A binder for this site had to cover exposed aromatic and aliphatic side chains on a largely helical surface while accommodating the acidic residues around them, which are costly to bury without a polar partner. The target was a carrier domain-containing protein from Nitrobacter, and the binder was an antibody Fv. All structures and outcomes here were predicted computationally, and none was tested by experiment.

Target sequence: MKDASKSEVELASLILGYLCEAAPDQAASLTVDAKILDVIDSFSFVEMFGFIEAERGAAIDLSKAGPQDLETVQSFARFLSRI

Starting design: VH: QVQLQQSDAELVKPGASVKISCKASGYTFTKYFMHWAKQKPEQGLEWIGYIYIRRDYTKYNEKFKGKATLTADKSSSTAYMQLNSLTSEDSAVYFCKRGPEDHWGQGTTLTVSS VL: DIQMTQSPASLSVSVGETVTITCRASENIFDLLAWYQQKQGKSPQLLVYAASKLADGVPSRFSGSGSGTQYSLKINSLQSEDFGSYYCQHYFPPPYTFGGGTRLEIK

Modelled complex:
Amino acid sequence: MKDASKSEVELASLILGYLCEAAPDQAASLTVDAKILDVIDSFSFVEMFGFIEAERGAAIDLSKAGPQDLETVQSFARFLSRI
Amino acid sequence: QVQLQQSDAELVKPGASVKISCKASGYTFTKYFMHWAKQKPEQGLEWIGYIYIRRDYTKYNEKFKGKATLTADKSSSTAYMQLNSLTSEDSAVYFCKRGPEDHWGQGTTLTVSS
Amino acid sequence: DIQMTQSPASLSVSVGETVTITCRASENIFDLLAWYQQKQGKSPQLLVYAASKLADGVPSRFSGSGSGTQYSLKINSLQSEDFGSYYCQHYFPPPYTFGGGTRLEIK
Repeated sequence: MKDASKSEVELASLILGYLCEAAPDQAASLTVDAKILDVIDSFSFVEMFGFIEAERGAAIDLSKAGPQDLETVQSFARFLSRI
Repeated sequence: QVQLQQSDAELVKPGASVKISCKASGYTFTKYFMHWAKQKPEQGLEWIGYIYIRRDYTKYNEKFKGKATLTADKSSSTAYMQLNSLTSEDSAVYFCKRGPEDHWGQGTTLTVSS
Repeated sequence: DIQMTQSPASLSVSVGETVTITCRASENIFDLLAWYQQKQGKSPQLLVYAASKLADGVPSRFSGSGSGTQYSLKINSLQSEDFGSYYCQHYFPPPYTFGGGTRLEIK
């Protein structure tokens, strides 16, 4: 496993922050291995993309994403760090 | 208790602009998205766009770019939608809605008439 | 933009009957579909999300189903309070388009 980049770590923290606010009862147990749709519903999942765009100040091009890129906090942070 | 109180009905002339407000209470205003939708009488709903309040980040339905402008005032917990260059096609009920949960304002009726 | 084709446009039915309303998406929307009920003069209210999940407080006589491009809302044993308009909406990707609506009238 490659070490996470600084950008990847920062993006993972941003995603975890969103999940903690959306699901506060699960916040203490969340890690980068968390499966996003196990934590939040599909409404919150969709709005997470808008949240990430807003915090980054840049649009997300999901046309390059495969399903595995969106599965966990870590995989999504890794995807976002490449684009 | 989450409440979204929209401004009163508007009657305006073609070519004018109008600013519809949506005052939020019962939650932390900056943590959420505010969506806007248009409903013409006897017709379906159209999504206009959203604003993420914390960052003033907006995303628009392409159909409404140039027509609608979404803003927010954090100090008064109020979201706004401005509609420009009004025509009779803009006559509709306009709703605000807090995402991701299902919280809607009561709607604001806009009538554009000469 | 994804087109949502909803049918029928209107129905006249009796209390106790079973009603099915359908929505067809112009491309796969991956179950990211909601159903709303709207009473005359009121704002929409969420019934179903994720194609098949009931929103809190919604009676179990409502159910959603479907996948891919074909989705349905079913109302079993219709009650008098169920009249009004019904809309589907997909909610990803933007723009979040609605179906044309179904007006449900109780005989």

Residues are numbered sequentially along each chain. Binder residues carry the label VH or VL, and unlabelled residues belong to the target. The starting design served as the first running best.

Trial 1, VH P100->K / VL F30->Y / VL Y91->L, scored above the starting design. In CDR-H3, VH P100 had packed against F43, S44 and E47, whereas the lysine hydrogen-bonded to the backbone of A22. VL Y30 reached P67, where the phenylalanine had made no stable contact. VL L91 gave up a hydrogen bond to S42 but still covered S42, F43 and V46, suggesting that an aliphatic side chain sufficed there. Their separate effects were unresolved, and all three replacements were carried forward.

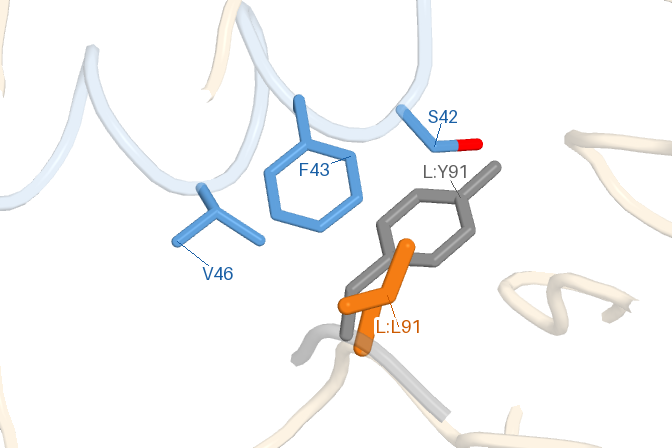
VL Y91->L beside target S42, F43 and V46, with the old binder overlaid on the new pose, the old side chain gray, the new one orange and target residues blue. Here and below, any dashes link polar atoms that lie close in one sampled model; some don't hold up in repeat predictions, and the text doesn't count them.

Trial 2, VH F33->W / VL Y30->R / VL P93->E, was computed to be unfavorable. The tryptophan in CDR-H1 added nothing to the existing packing on E47, G50 and F51. VL R30 exchanged P67 for L70 and a hydrogen bond to the A65 backbone. VL E93 bonded to the S63 backbone but lay close to D61, and repulsion between the carboxylates may have outweighed that gain.

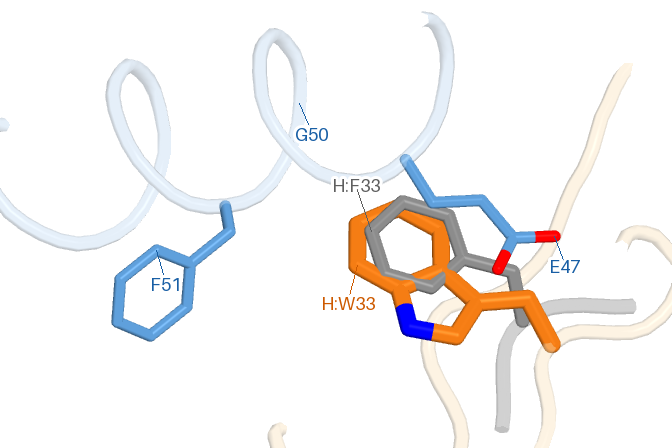
VH F33->W with target E47, G50 and F51.

In trial 3, VH Y50->K / VH G99->V / VL P94->V scored far below the running best. VH V99 packed on F43, but VH K50 largely lost the tyrosine's contact with G50, and VL V94 lost the proline's slight touch on L62. The pose shifted, and both VH F33 and VH H35 lost contact with E47. Removing a ring that lay against the exposed helix backbone at G50 may have contributed.

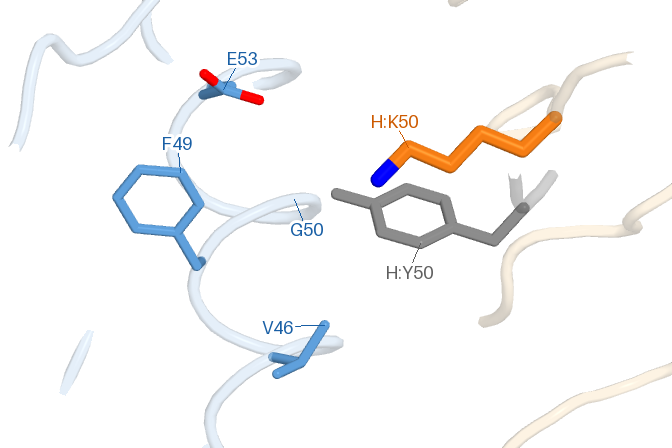
VH Y50->K with target V46, F49, G50 and E53.

Trial 4 combined VL Y49->F / VL P94->I and was predicted to bind much worse. The framework residue VL 49 packed on D41 with or without its hydroxyl, and VL I94 lost only a marginal contact with L62. These contacts did not explain so large a drop, although the proline may have helped to hold CDR-L3 in shape.

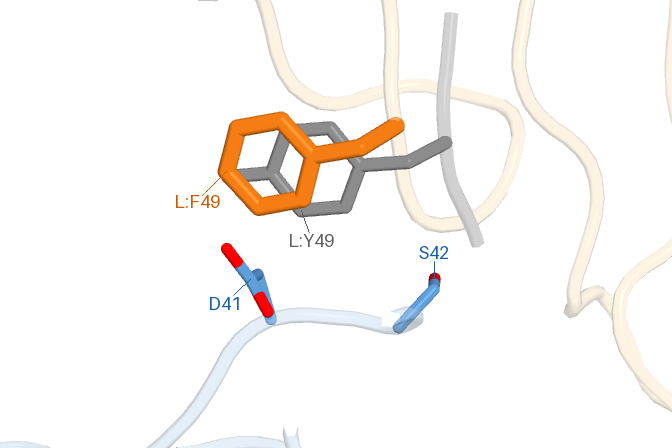
VL Y49->F with target D41 and S42.

Trial 5, VH R55->Y / VL Y30->L / VL Y96->R, was computed to be strongly unfavorable. No reliable pose emerged, so the new contacts were unknown. Previously, VH R55 had packed on A54 and formed a salt bridge with E55, VL Y30 had covered P67, and VL Y96 had covered V46. Removing a charge pair while placing a charge beside a nonpolar residue was a plausible cause.

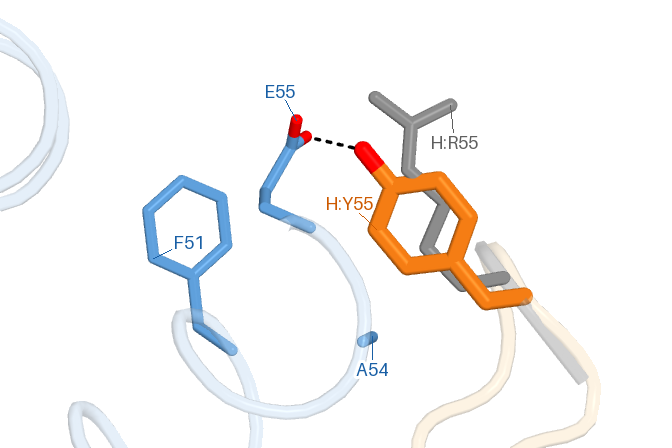
VH R55->Y with target F51, A54 and E55.

With VH R55->K / VH Y57->I / VH K100->T, trial 6 also scored far below the running best, and its pose was likewise uncertain. Lysine preserved the charge that had paired with E55, but isoleucine could not reproduce the hydrogen bond from VH Y57 to E53. Threonine was probably too short to reach the A22 backbone as VH K100 had.

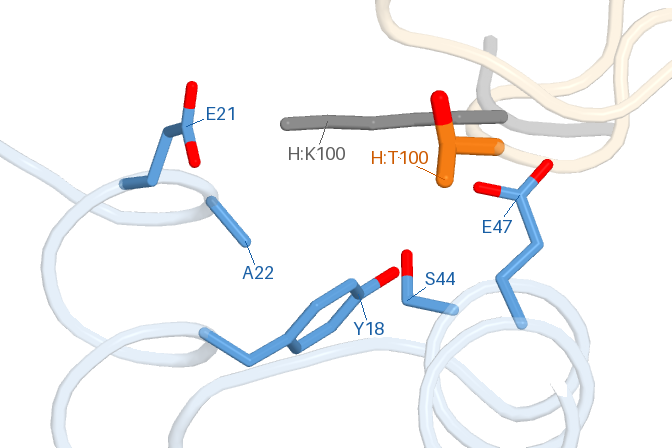
VH K100->T with target Y18, E21, A22, S44 and E47.

Trial 7, VH G99->V / VL A50->S, was predicted to bind better. The glycine had only grazed F43 and E47, while valine packed against both. The neighboring VH K100 left A22 to hydrogen-bond with Y18, pack on S44 and form a salt bridge with E47. VL S50 only brushed S42, losing the alanine's backbone hydrogen bond, so the gain more likely came from CDR-H3. The same valine had appeared in trial 3, which suggested that its companions had caused that loss. Both replacements entered the running best.

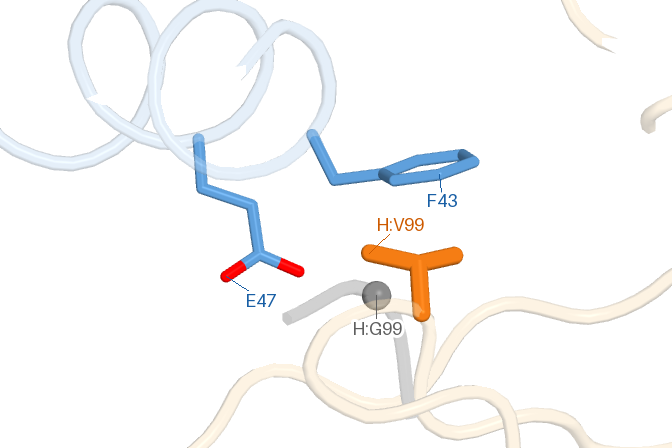
VH G99->V with target F43 and E47.

In trial 8, VH F33->G / VL Y96->I was computed to be highly unfavorable. VH G33 made a backbone hydrogen bond to E47 but lacked the ring that had covered E47 and G50, and VL I96 scarcely reached V46. The pose moved, separating VH Y50 from G50 and breaking the bond from VH H35 to E47. Losing two aromatic side chains probably left this helix poorly supported.

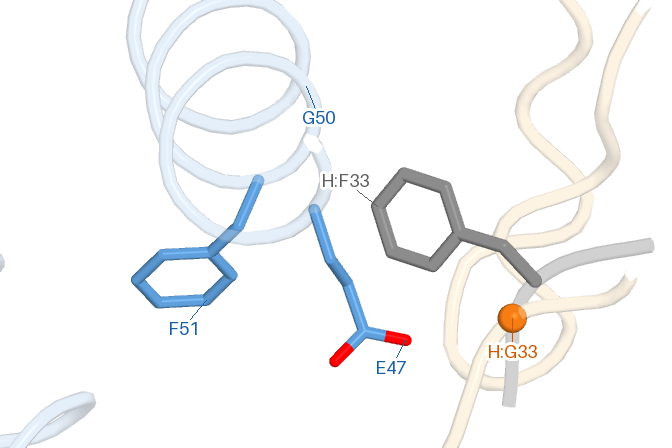
VH F33->G with target E47, G50 and F51.

Trial 9, VH Y50->V / VH R55->L / VH K100->H, scored well below the running best. Valine lost the tyrosine's packing and hydrogen bond at G50. VH L55 still touched A54 but could not pair with E55, and VH H100 packed on E47 without the salt bridge or the bond to Y18. VH R54 switched from E21 to E55, which apparently did not compensate for removing two cations from an acidic surface.

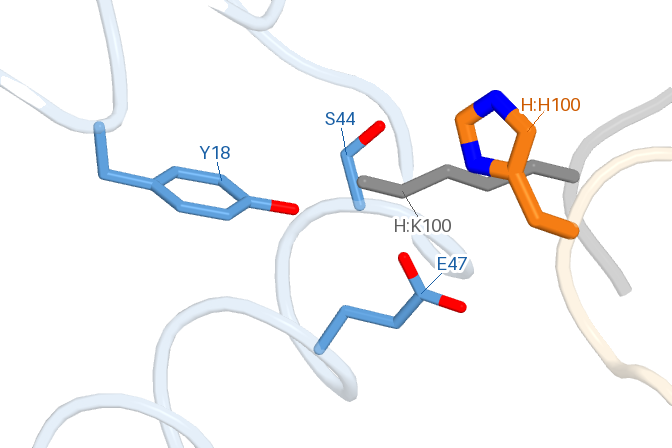
VH K100->H with target Y18, S44 and E47.

Trial 10 introduced VH D102->V / VL F92->W / VL P93->M and was computed to be favorable. VH V102 packed on F43, where the aspartate had made no lasting contact. VL W92 kept F45, L62 and L70 and exchanged F49 for A65, while VL M93 added packing on L62 and S63. VL Y30 also gained G66, L70 and a hydrogen bond to the A65 backbone. The wider nonpolar coverage appeared to outweigh the loss of hydrogen bonds from VH H35 and VH Y50. All three replacements were retained.

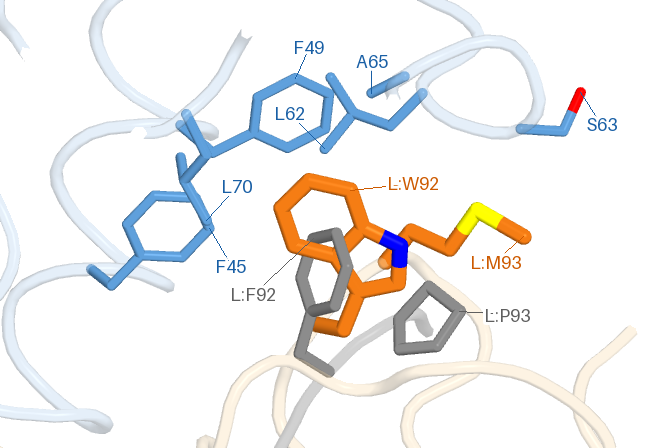
VL F92->W / VL P93->M with target F45, F49, L62, S63, A65 and L70.

Trial 11, VH V99->R / VH K100->P / VL S50->A, was predicted to bind far worse. VH R99 packed on F43 and E47 but formed no salt bridge, while VH P100 lost the lysine's links to Y18, S44 and E47. Moving the charge by one position therefore did not seem to preserve its role. VL A50 also lost the hydrogen bonds that the serine had by then formed with S42.

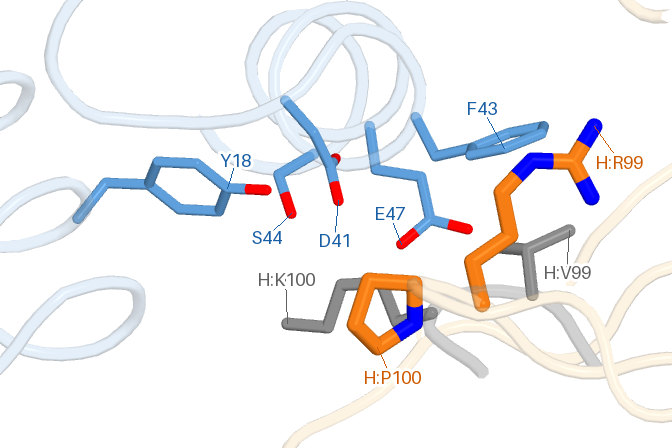
VH V99->R / VH K100->P with target Y18, D41, F43, S44 and E47.

In trial 12, VH F33->R / VL Y49->K / VL W92->F scored below the running best. VH R33 and VL K49 formed new salt bridges with E47 and D41, respectively. However, VL F92 no longer covered F45 or A65, and VH Y57 lost its hold on E53. The added charge pairs, which carry a desolvation cost, apparently did not repay these losses.

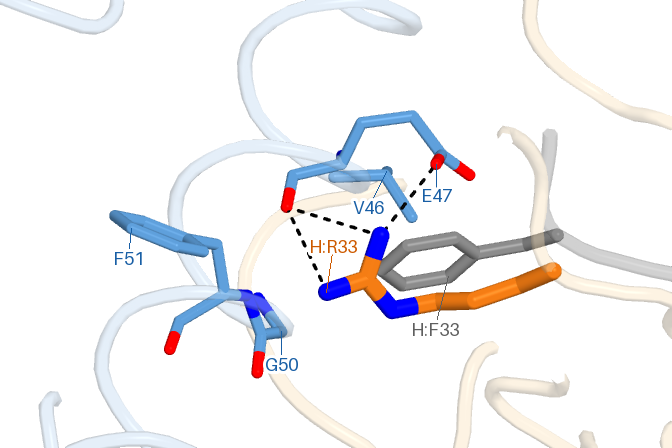
VH F33->R with target V46, E47, G50 and F51.

Trial 13, VH V99->M / VL Y96->I, was computed to be unfavorable. Methionine kept F43 but lost E47, suggesting that the compact, branched valine fitted better. VL I96 again fell short of the tyrosine's packing on V46. Hydrogen bonding from VH H35 to E47 returned without rescuing the design.

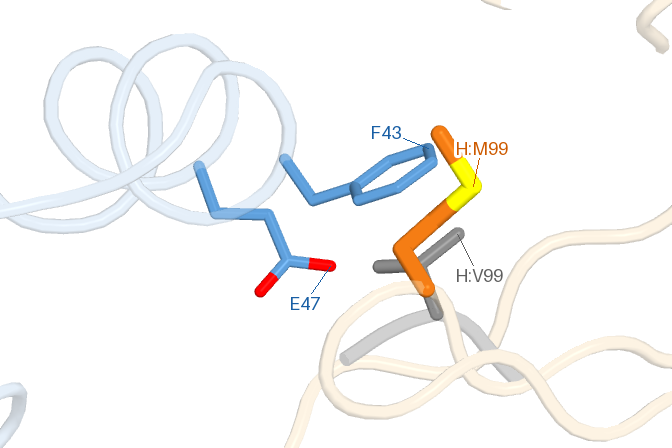
VH V99->M with target F43 and E47.

For trial 14, VH F33->I / VH V102->P / VL Y30->H, the predicted binding was much worse. VH I33 still packed on E47 and G50, and VH P102 on F43. The clearest change was at VL H30, which lost the tyrosine's contacts with A65, G66, P67 and L70 and only grazed L37. VH V99 and VH K100 also lost some packing, perhaps because the proline disturbed CDR-H3.

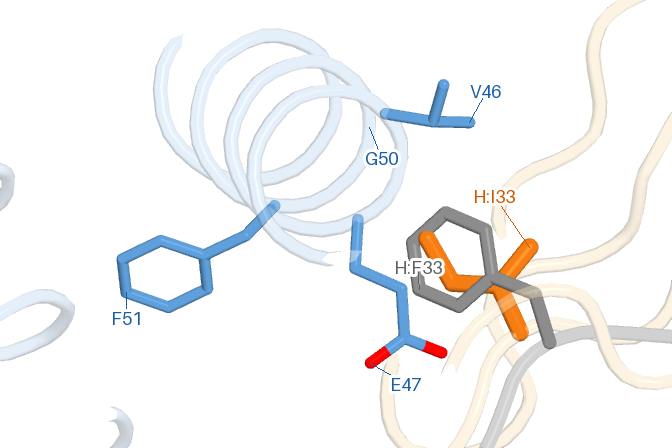
VH F33->I with target V46, E47, G50 and F51.

Trial 15, VH F33->L / VH K100->R, scored below the running best. Leucine kept E47 but moved from G50 to V46. Arginine preserved the bond to Y18 and the salt bridge with E47 but no longer packed on F43, and VH V99 lost E47. With the charge pairing intact, poorer fit was the likelier explanation.

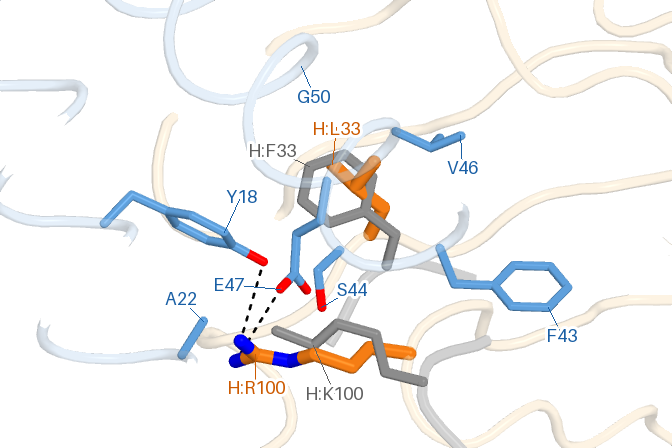
VH F33->L / VH K100->R with target Y18, A22, F43, S44, V46, E47 and G50.

The best design overall was that of trial 10, which scored far above the start and had a confidently predicted interface. It carried VH G99->V / VH P100->K / VH D102->V and VL F30->Y / VL A50->S / VL Y91->L / VL F92->W / VL P93->M.

Final design: VH: QVQLQQSDAELVKPGASVKISCKASGYTFTKYFMHWAKQKPEQGLEWIGYIYIRRDYTKYNEKFKGKATLTADKSSSTAYMQLNSLTSEDSAVYFCKRVKEVHWGQGTTLTVSS VL: DIQMTQSPASLSVSVGETVTITCRASENIYDLLAWYQQKQGKSPQLLVYSASKLADGVPSRFSGSGSGTQYSLKINSLQSEDFGSYYCQHLWMPPYTFGGGTRLEIK

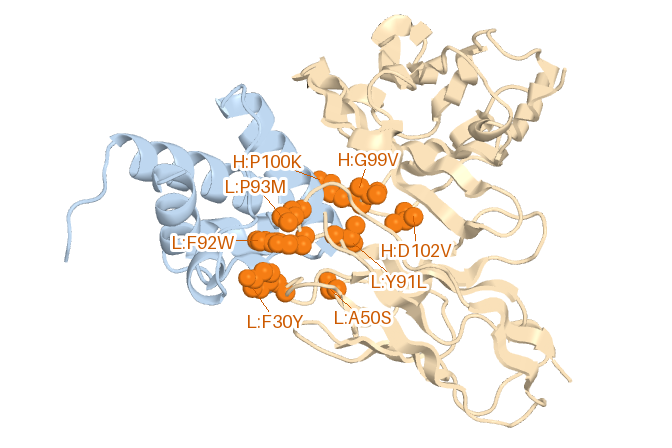
The final complex, with the target pale blue, the binder pale orange and side chains that differ from the start as orange spheres.

Because every trial combined replacements, preferences at single positions remained inferences. The predictions favored compact nonpolar side chains around F43, supplied by VH V99, VH V102 and VL L91. They favored larger ones over F45 and the stretch from L62 to L70, supplied by VL W92, VL M93 and VL Y30. Aromatic rings were preferred at VH F33, against E47 and G50, and at VL Y96, against V46. The acidic residues were best met by VH K100 at E47, VH R55 at E55, and VH Y57 and VH K59 at E53. The predictions argued against placing a carboxylate near D61, trading packing for extra salt bridges, or replacing VH F33, VH Y50 or VL P94 with any of the residues tried.